# Substitutions in a minibinder against a bacterial replication initiation protein

The starting design was a 79-residue minibinder that laid three helices and a short strand against the β-strands of a bacterial replication initiation protein, possibly just one domain of it. All structures and binding effects here were computed, and none was measured.

Target: QQNQPHAQFWLVFDVDREGAAIDWSDRNAPAPNITVKNPVNGLAHLLYALNIAVRTAPDASVKALKYAAAVERSLCEKLCA

Starting binder: PRSVAELLRELRRLRRAASFPLSPAERRAERRVFDLLAAKLSPSYGRAIRRFADAVFDPGAPLPPRPIVIETPEPPDPD

Predicted structure:
């Protein structure tokens, strides 16, 4: 077995609304790995870690970026961020 | 570096500008901001942030196993 290249990737969303730390579950979004919450007003930043398989093809970086952008766009829509 | 909120905004800025794969300089810059963020938090929250950064920046590192909610000791800056 040869190497299995993966690119670690992460996303952050600034969710500027009350209940931001918990409403992702009501919006059918996956749980963030880290939530940083302001306990006074409930605003939050949601951090997601992604593990993206990267092939050794010449266009592997482009495909990985397209996948990451699609994930970001889908999460942004679900979170209303 | 400044407040937790300012560090989180810096992370968003760096993420938007990042190459794929990250250059070594970009990796160091993002990692530095995560380290600064961890240092502004309690020891247990700081360890959670560092584990997240390890998972993201170190090849082969496992993803963090559980969601963690961190409450900041200071209010975020209004935007």
């Amino acid at each position: 077995q040869q190497n299995q290249p993966h690119a670690q990737f992460w996303l952050v969303f600034d969710v500027d609304r009350e209940g931001a730390a918990i409403d992702w579950s009501d919006r059918n979004a996956p749980a963030p790995n880290i939530t940083v919450k302001n306990p006074v007003n409930g605003l939050a930043h949601l951090l997601y870690a992604l593990n993206i398989a990267v092939r050794t093809a010449p266009d592997a970086s482009v495909k990985a970026l397209k996948y990451a952008a699609a994930v970001e766009r889908s999460l942004c829509e679900k979170l209303c961020a | 570096p400044r407040s937790v909120a300012e560090l989180l905004r810096e992370l968003r800025r760096l993420r938007r500008a990042a190459s794929f794969p990250l250059s070594p300089a970009e990796r160091r810059a993002e990692r530095r901001v995560f380290d600064l963020l961890a240092a502004k938090l309690s020891p247990s929250y700081g360890r959670a942030i560092r584990r997240f950064a390890d998972a993201v920046f170190d090849p082969g590192a496992p993803l963090p196993p559980r969601p963690i909610v961190i409450e900041t000791p200071e209010p975020p800056d209004p935007d």

Binder residues L11, R15, E30, F34, F52 and V56 surrounded target W10. On the binder's first helix, L8 rested against target V36 and H45, and R12 formed a salt bridge with target D14. Binder F20 reached from a loop to target F9, A64 and L65, while binder I68, I70 and T72 paired their backbone with the target strand running from N33 to K37.

Each round substituted binder residues in the best design so far, which I call the reference.

## 1. R15→Q/T72→S

If I had to sum up the prediction for R15→Q/T72→S in a word, it would be neutral. In the loop after the first helix, glutamine gave up arginine's hydrogen bond to the target W10 backbone and its contact with target F9, lying against target W10 and L11. Serine kept the bond from position 72 to target K37, which used only main-chain atoms. The starting design remained the reference.

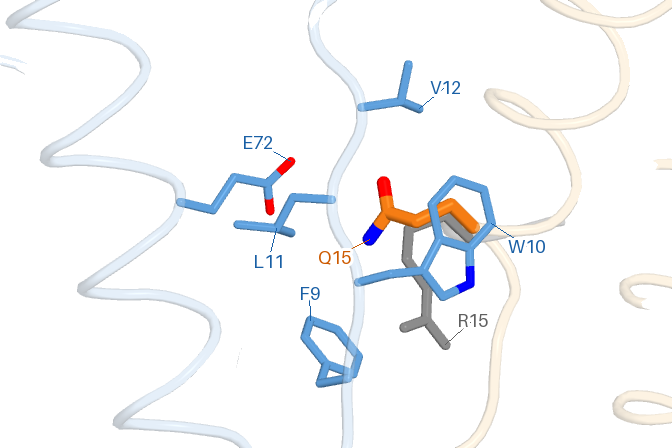
R15→Q near target F9, W10 and L11, with the old side chain in gray, the new one in orange and target residues in blue. The close-ups each come from a single predicted structure, whose polar contacts are dashed; the discussion ignores those that don't recur across predictions.

## 2. V4→M/A61→G/T72→S

Under V4→M/A61→G/T72→S, the predicted interface became stronger. The substituted sites hardly explained why: methionine grazed target V36 as valine had, glycine lost a faint loop contact with target Q8, and serine kept the backbone bond to target K37. Elsewhere, binder R12 gained a hydrogen bond to target H45, and binder F57 and P64 settled against target W10 and A49 respectively, while some other contacts lapsed. No single substitution could be credited, and all three went into the new reference.

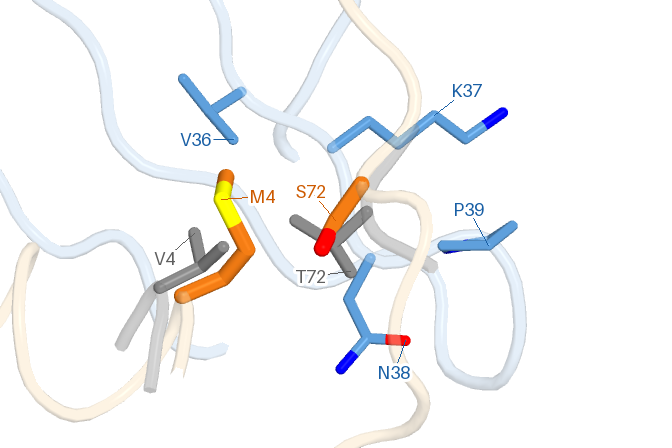
T72→S and V4→M beside target V36, K37, N38 and P39.

## 3. F20→A/F34→Y/P64→K

For F20→A/F34→Y/P64→K, the computed consequence for complex formation was a large loss. The variant could not be placed reliably. Alanine removed the ring that had covered target F9, A64 and L65, tyrosine added a hydroxyl to a ring bordering target W10, and lysine put a charge where proline had met target A49. Any of these could have spoiled nonpolar packing, and none was kept.

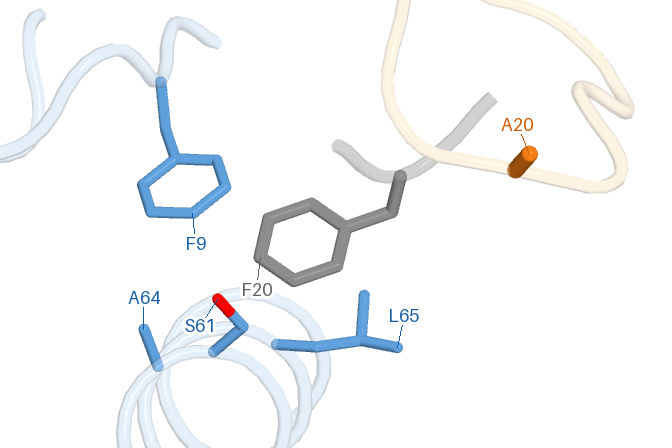
F20→A overlaid on the reference pose, near target F9, A64 and L65.

## 4. L8→V/D58→E

In this binder, L8→V/D58→E reduced predicted binding. Valine still touched target H45, but binder R12 lost its hydrogen bond to that histidine. Glutamate dropped the aspartate's marginal contacts with target H6 and Q8. Valine is shorter than leucine and less comfortable in a helix, so it may have seated the first helix less well. The reference stayed put.

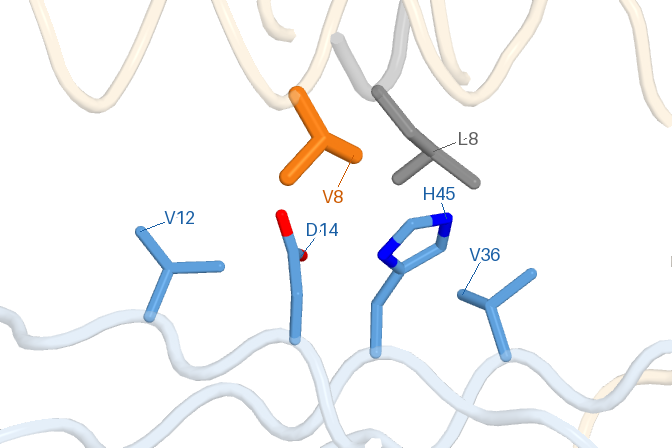
L8→V with target V12, D14, V36 and H45.

## 5. L8→Y/A48→N

Benchmarked against the reference, L8→Y/A48→N ranked far lower for predicted binding. Tyrosine reached target V12 as well as H45, while binder R12 lost its packing on target V12 and D14, along with the salt bridge. I suspect the ring crowded the arginine, one helical turn away. Asparagine, like alanine, only brushed target I34, though it might have unsettled the third helix. Both were dropped.

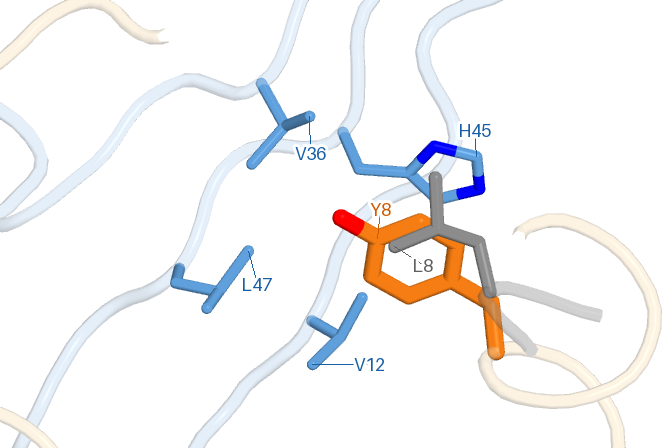
L8→Y among target V12, V36, H45 and L47.

## 6. E30→R/I68→A/E71→R

In short, E30→R/I68→A/E71→R was predicted to be much worse. No dependable complex emerged, and the set was discarded. Binder E30 had hydrogen-bonded to target W10, and arginine cannot accept a bond from an indole NH as glutamate can. Alanine removed most of a strand side chain that had leaned on target I34. Binder E71 had made little contact, so I would suspect the other two substitutions first.

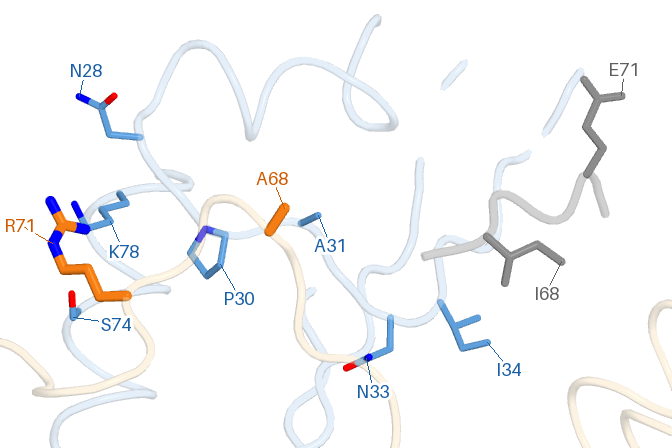
I68→A and E71→R overlaid on the reference pose, with target residues including A31, N33 and I34.

## 7. F57→H/P64→K

With F57→H/P64→K, the modelled interface became weaker. Phenylalanine on the third helix had rested against target W10, and the loop proline against target A49. Neither replacement held a steady contact, plausibly because these nonpolar surfaces offered little to more polar side chains. The reference was unchanged.

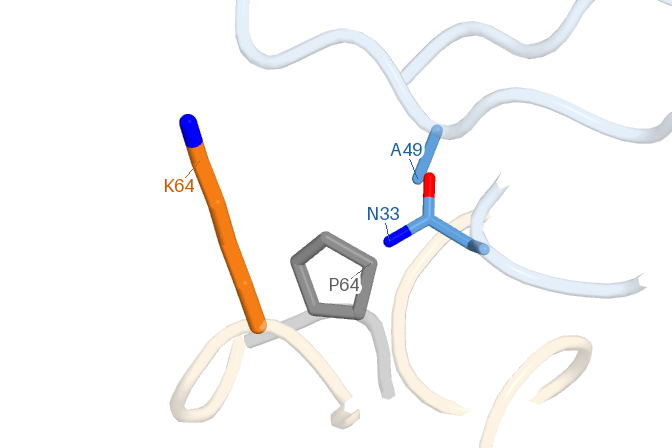
P64→K near target N33 and A49.

## 8. R12→Y/G60→Q/P64→N

The expected effect of R12→Y/G60→Q/P64→N on complex formation was a loss. The binder shifted, with tyrosine abandoning arginine's bonds to target D14 and H45 and hydrogen-bonding to target E72. Binder R16 gained a salt bridge to that glutamate, but binder R15 lost its bond to the target W10 backbone. Asparagine lost the contact with target A49, and position 60 stayed clear of the target. The new polar contacts apparently did not repay the old ones, and nothing was carried forward.

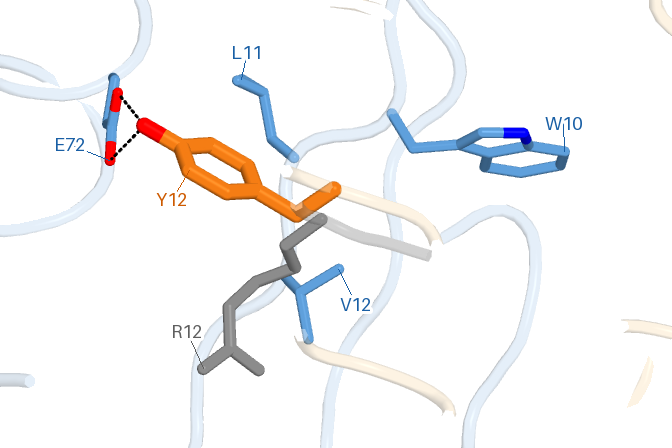
R12→Y with target W10, L11, V12 and E72, the old binder overlaid on the new pose.

## 9. M4→F/P75→Y

M4→F/P75→Y did not appreciably alter predicted binding. Both rings turned glancing contacts into fuller ones, phenylalanine with target V36 and tyrosine with target N38. Binder P76 lost its own contact with target N38, however, so part of this looked like a swap between neighbours. Neither ring was retained.

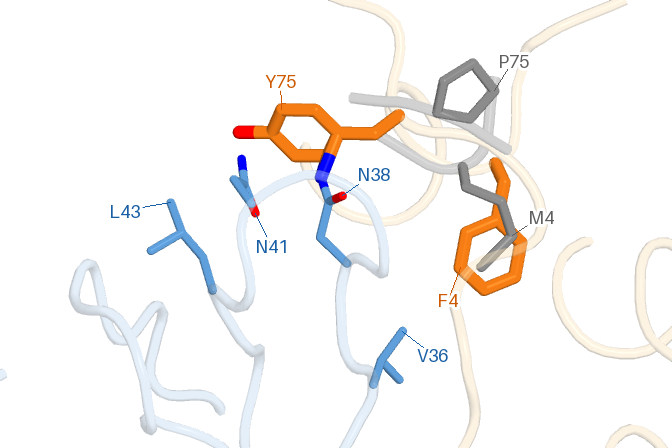
P75→Y and M4→F with target V36, N38, N41 and L43.

## 10. R15→W/F34→L/A55→H

Set against the reference, R15→W/F34→L/A55→H ranked far lower for computed binding. With no trustworthy pose, the reasons were guesswork. Tryptophan put a rigid ring where flexible arginine had bonded to the target W10 backbone, leucine removed an aromatic neighbour of that same residue, and histidine added bulk to the third helix at a site without steady target contact. The reference stood.

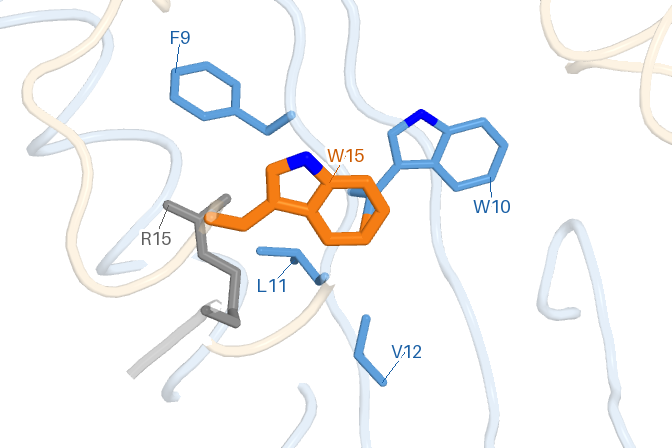
R15→W beside target F9, W10, L11 and V12.

## 11. R15→N/R27→Y

My short summary of the prediction for R15→N/R27→Y would be much worse. Asparagine preserved the bond to the target W10 backbone but no longer reached target V12. On the second helix, tyrosine lost both the hydrogen bond and the packing that arginine had made with target Q8. Long, flexible polar side chains may have suited both sites, although the two effects could not be separated. Both arginines stayed.

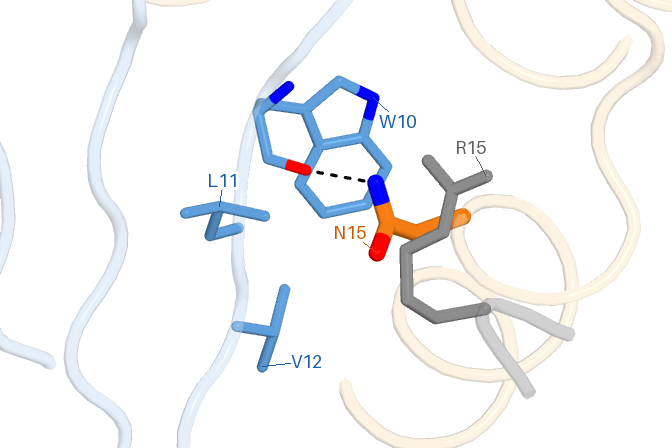
R15→N next to target W10, L11 and V12.

## 12. I70→P/E71→D

Under I70→P/E71→D, the computed interface became far weaker, and the binder found no convincing position. Binder I70 had made backbone hydrogen bonds with target T35 and K37. Proline lacks an amide hydrogen and fits poorly within a paired strand, making it a likelier cause than shortening E71, which had only skimmed target K37 and P39. The pair was rejected.

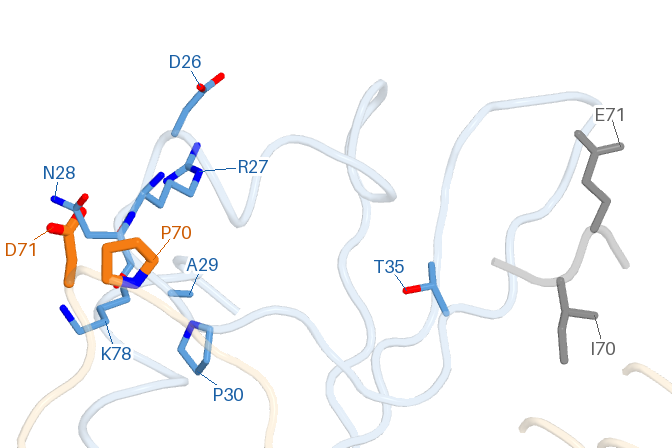
I70→P and E71→D overlaid on the reference pose, with target D26 through P30, T35 and K78.

## 13. L11→R/I70→L

For complex formation, L11→R/I70→L meant a large predicted loss. Arginine kept leucine's contact with target W10 and added a bond to its backbone, plus a salt bridge to target E72. On the same helix, though, binder L8 left target H45, and binder R12 lost its packing on target V12 and D14. Accommodating the charge may have pulled that helix from its seat. Leucine at position 70 preserved the strand pairing and touched target I34. Neither was adopted.

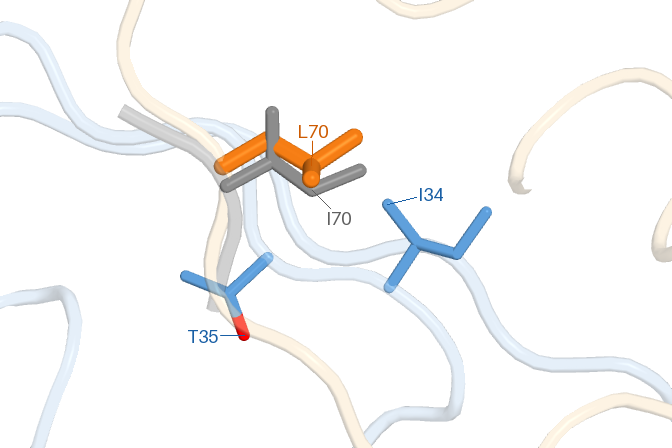
I70→L alongside target I34 and T35.

## 14. L8→M/F57→V

In this binder, L8→M/F57→V lowered modelled binding. Methionine maintained the contact with target H45, whereas valine fell short of target W10. As in round 7, replacing F57 coincided with losing the contacts from binder R12 to target H45 (a hydrogen bond) and from binder P65 to target I34. That hinted at a wider supporting role for the ring, though neither round isolated it. The reference held.

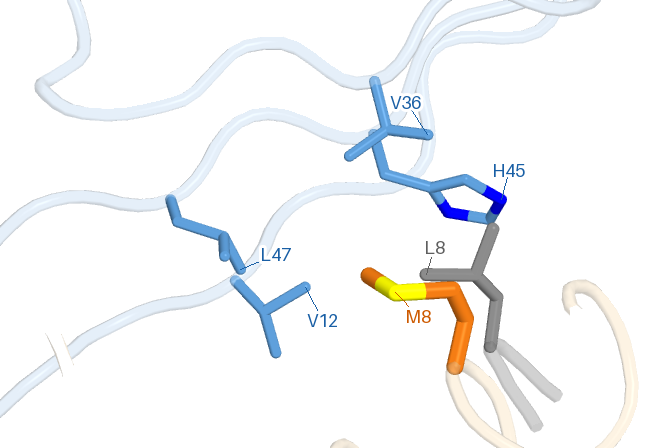
L8→M with target V12, V36, H45 and L47.

## 15. R12→K/F57→Y/P59→E

Compared with the reference, R12→K/F57→Y/P59→E ranked far lower for expected binding. Lysine kept the charge but touched only target V12, losing target D14 and H45. Tyrosine added a hydrogen bond to target W10, yet binder F52 came away from target L47 and Y48. Glutamate lost a faint contact with target Q4. Even conservative-looking substitutions could evidently accompany disrupted packing, and these were left behind.

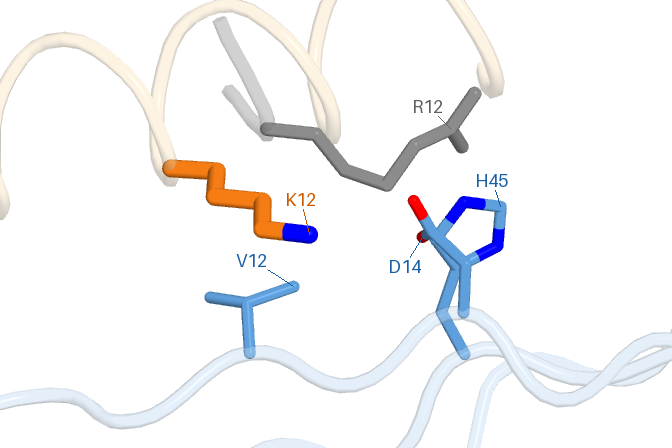
R12→K facing target V12, D14 and H45.

## 16. R12→M/P67→W

In a word, the prediction for R12→M/P67→W was neutral. Methionine lost arginine's polar bonds but still lay across target V12, D14 and H45. Tryptophan extended proline's contact with target A31 to target I22, W24 and P32, and hydrogen-bonded to target T35. Either coverage mattered more than charge at position 12, or the tryptophan offset a loss there. The reference was not replaced.

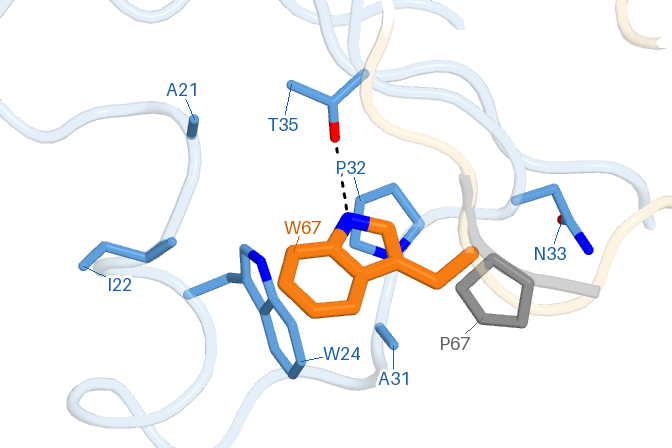
P67→W among target I22, W24, A31, P32 and T35.

## 17. V56→E/I70→V/S72→F

With V56→E/I70→V/S72→F, the predicted interface became much weaker, leaving no reliable arrangement to inspect. Binder V56 had nestled against target Q8, W10 and A49, where burying a carboxylate would probably be costly. Positions 70 and 72 had bonded to the target strand through their backbones, which valine and phenylalanine could in principle still do, though their shapes might have interfered. All three were set aside.

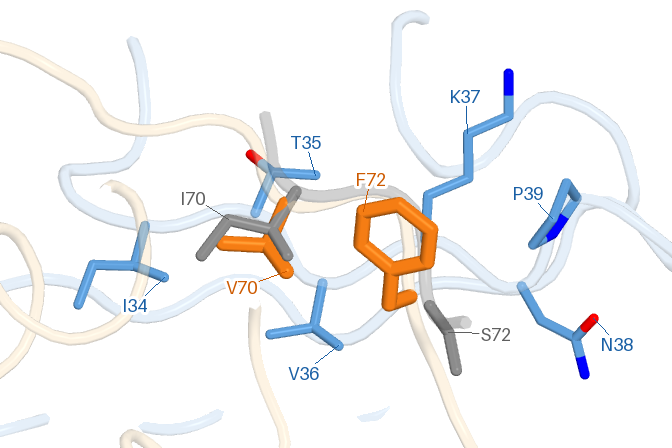
I70→V and S72→F along target I34 through P39.

## 18. R15→Q/F20→M

The computed consequence of R15→Q/F20→M for complex formation was a gain. Glutamine lay along target W10, L11 and V12, bonding to the backbone of V12 in place of W10. Its amide can both donate and accept hydrogen bonds, which suits an exposed strand backbone. Methionine merely brushed target L65, surrendering phenylalanine's broader contact. Meanwhile binder L14 reached target W10, and binder R27 and A55 gained hydrogen bonds with target Q8. Since R15→Q had been part of a neutral pair in round 1, I would not credit it alone. Both substitutions entered the new reference.

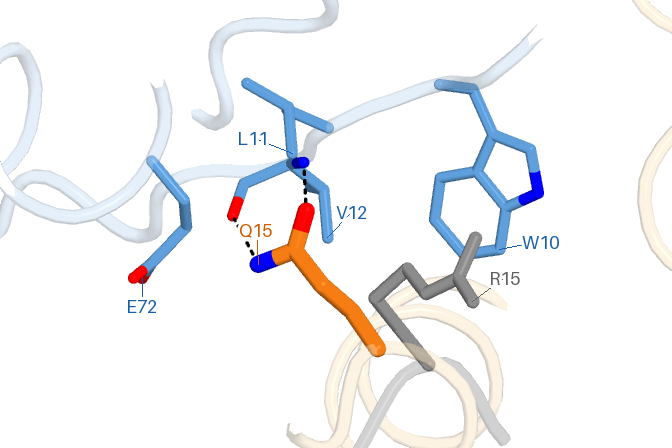
R15→Q with target W10, L11, V12 and E72.

## 19. Q15→R/P67→G

Q15→R/P67→G left predicted binding about where it was. Arginine returned the hydrogen bond to the target W10 backbone, suggesting that either residue could serve here. Glycine exchanged proline's contact with target A31 for backbone bonds to target P32 and N33, while binder V69 lost its packing on target T35 and K37. These changes may have cancelled out, and neither was kept.

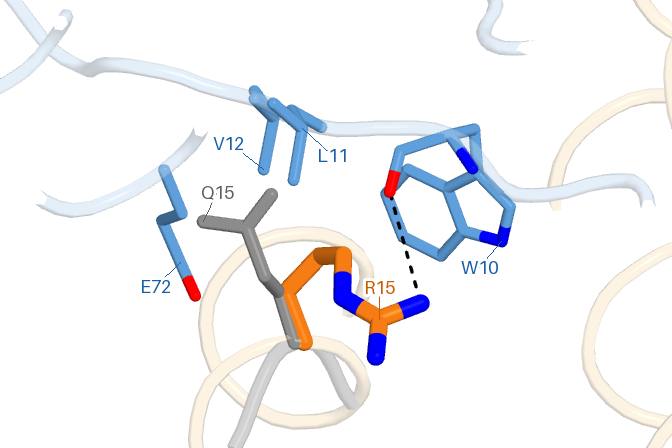
Q15→R with target W10, L11, V12 and E72.

## The final design and what the target wants

The best design came from round 18 and carried V4→M/R15→Q/F20→M/A61→G/T72→S. Its predicted binding ranked far above that of the start, and its interface was modelled with confidence.

Final binder: PRSMAELLRELRRLQRAASMPLSPAERRAERRVFDLLAAKLSPSYGRAIRRFADAVFDPGGPLPPRPIVIESPEPPDPD

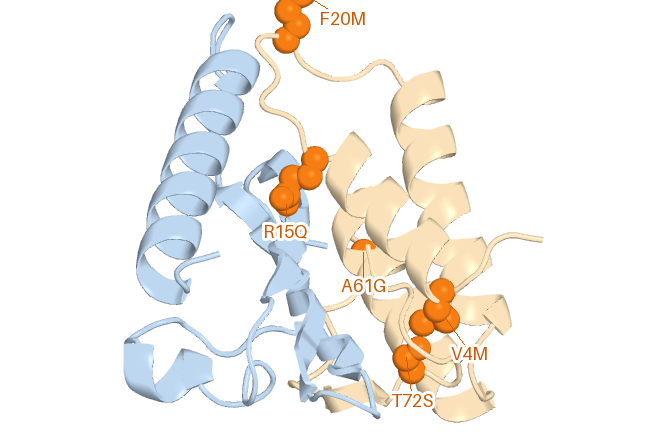
The whole final complex, with the target in pale blue, the binder in pale orange and side chains that differ from the start as orange spheres.

The predictions favored a mostly nonpolar pocket around target W10, built from binder L11, L14, F34, F52, V56 and F57, with E30 supplying a hydrogen bond. They also favored intact backbone pairing from binder positions 68, 70 and 72 to target N33, T35 and K37.

Around those anchors, the preferred binders had leucine at 8, proline at 64 against target A49, and arginine at 27 reaching target Q8. Position 12 appeared to need a long side chain spanning target V12 and D14, and position 15 a glutamine or arginine able to reach the target backbone. Positions 4, 67 and 75 tolerated quite different side chains.

Because substitutions came in groups, the warnings are inferences. The predictions argued against new charges in the pocket around target W10, charge reversal at binder E30, proline in the paired strand, a bulky ring at 8 and trimming position 20 to alanine. They also gave no reward for new bonds to target E72 when the first helix lost its existing contacts in exchange.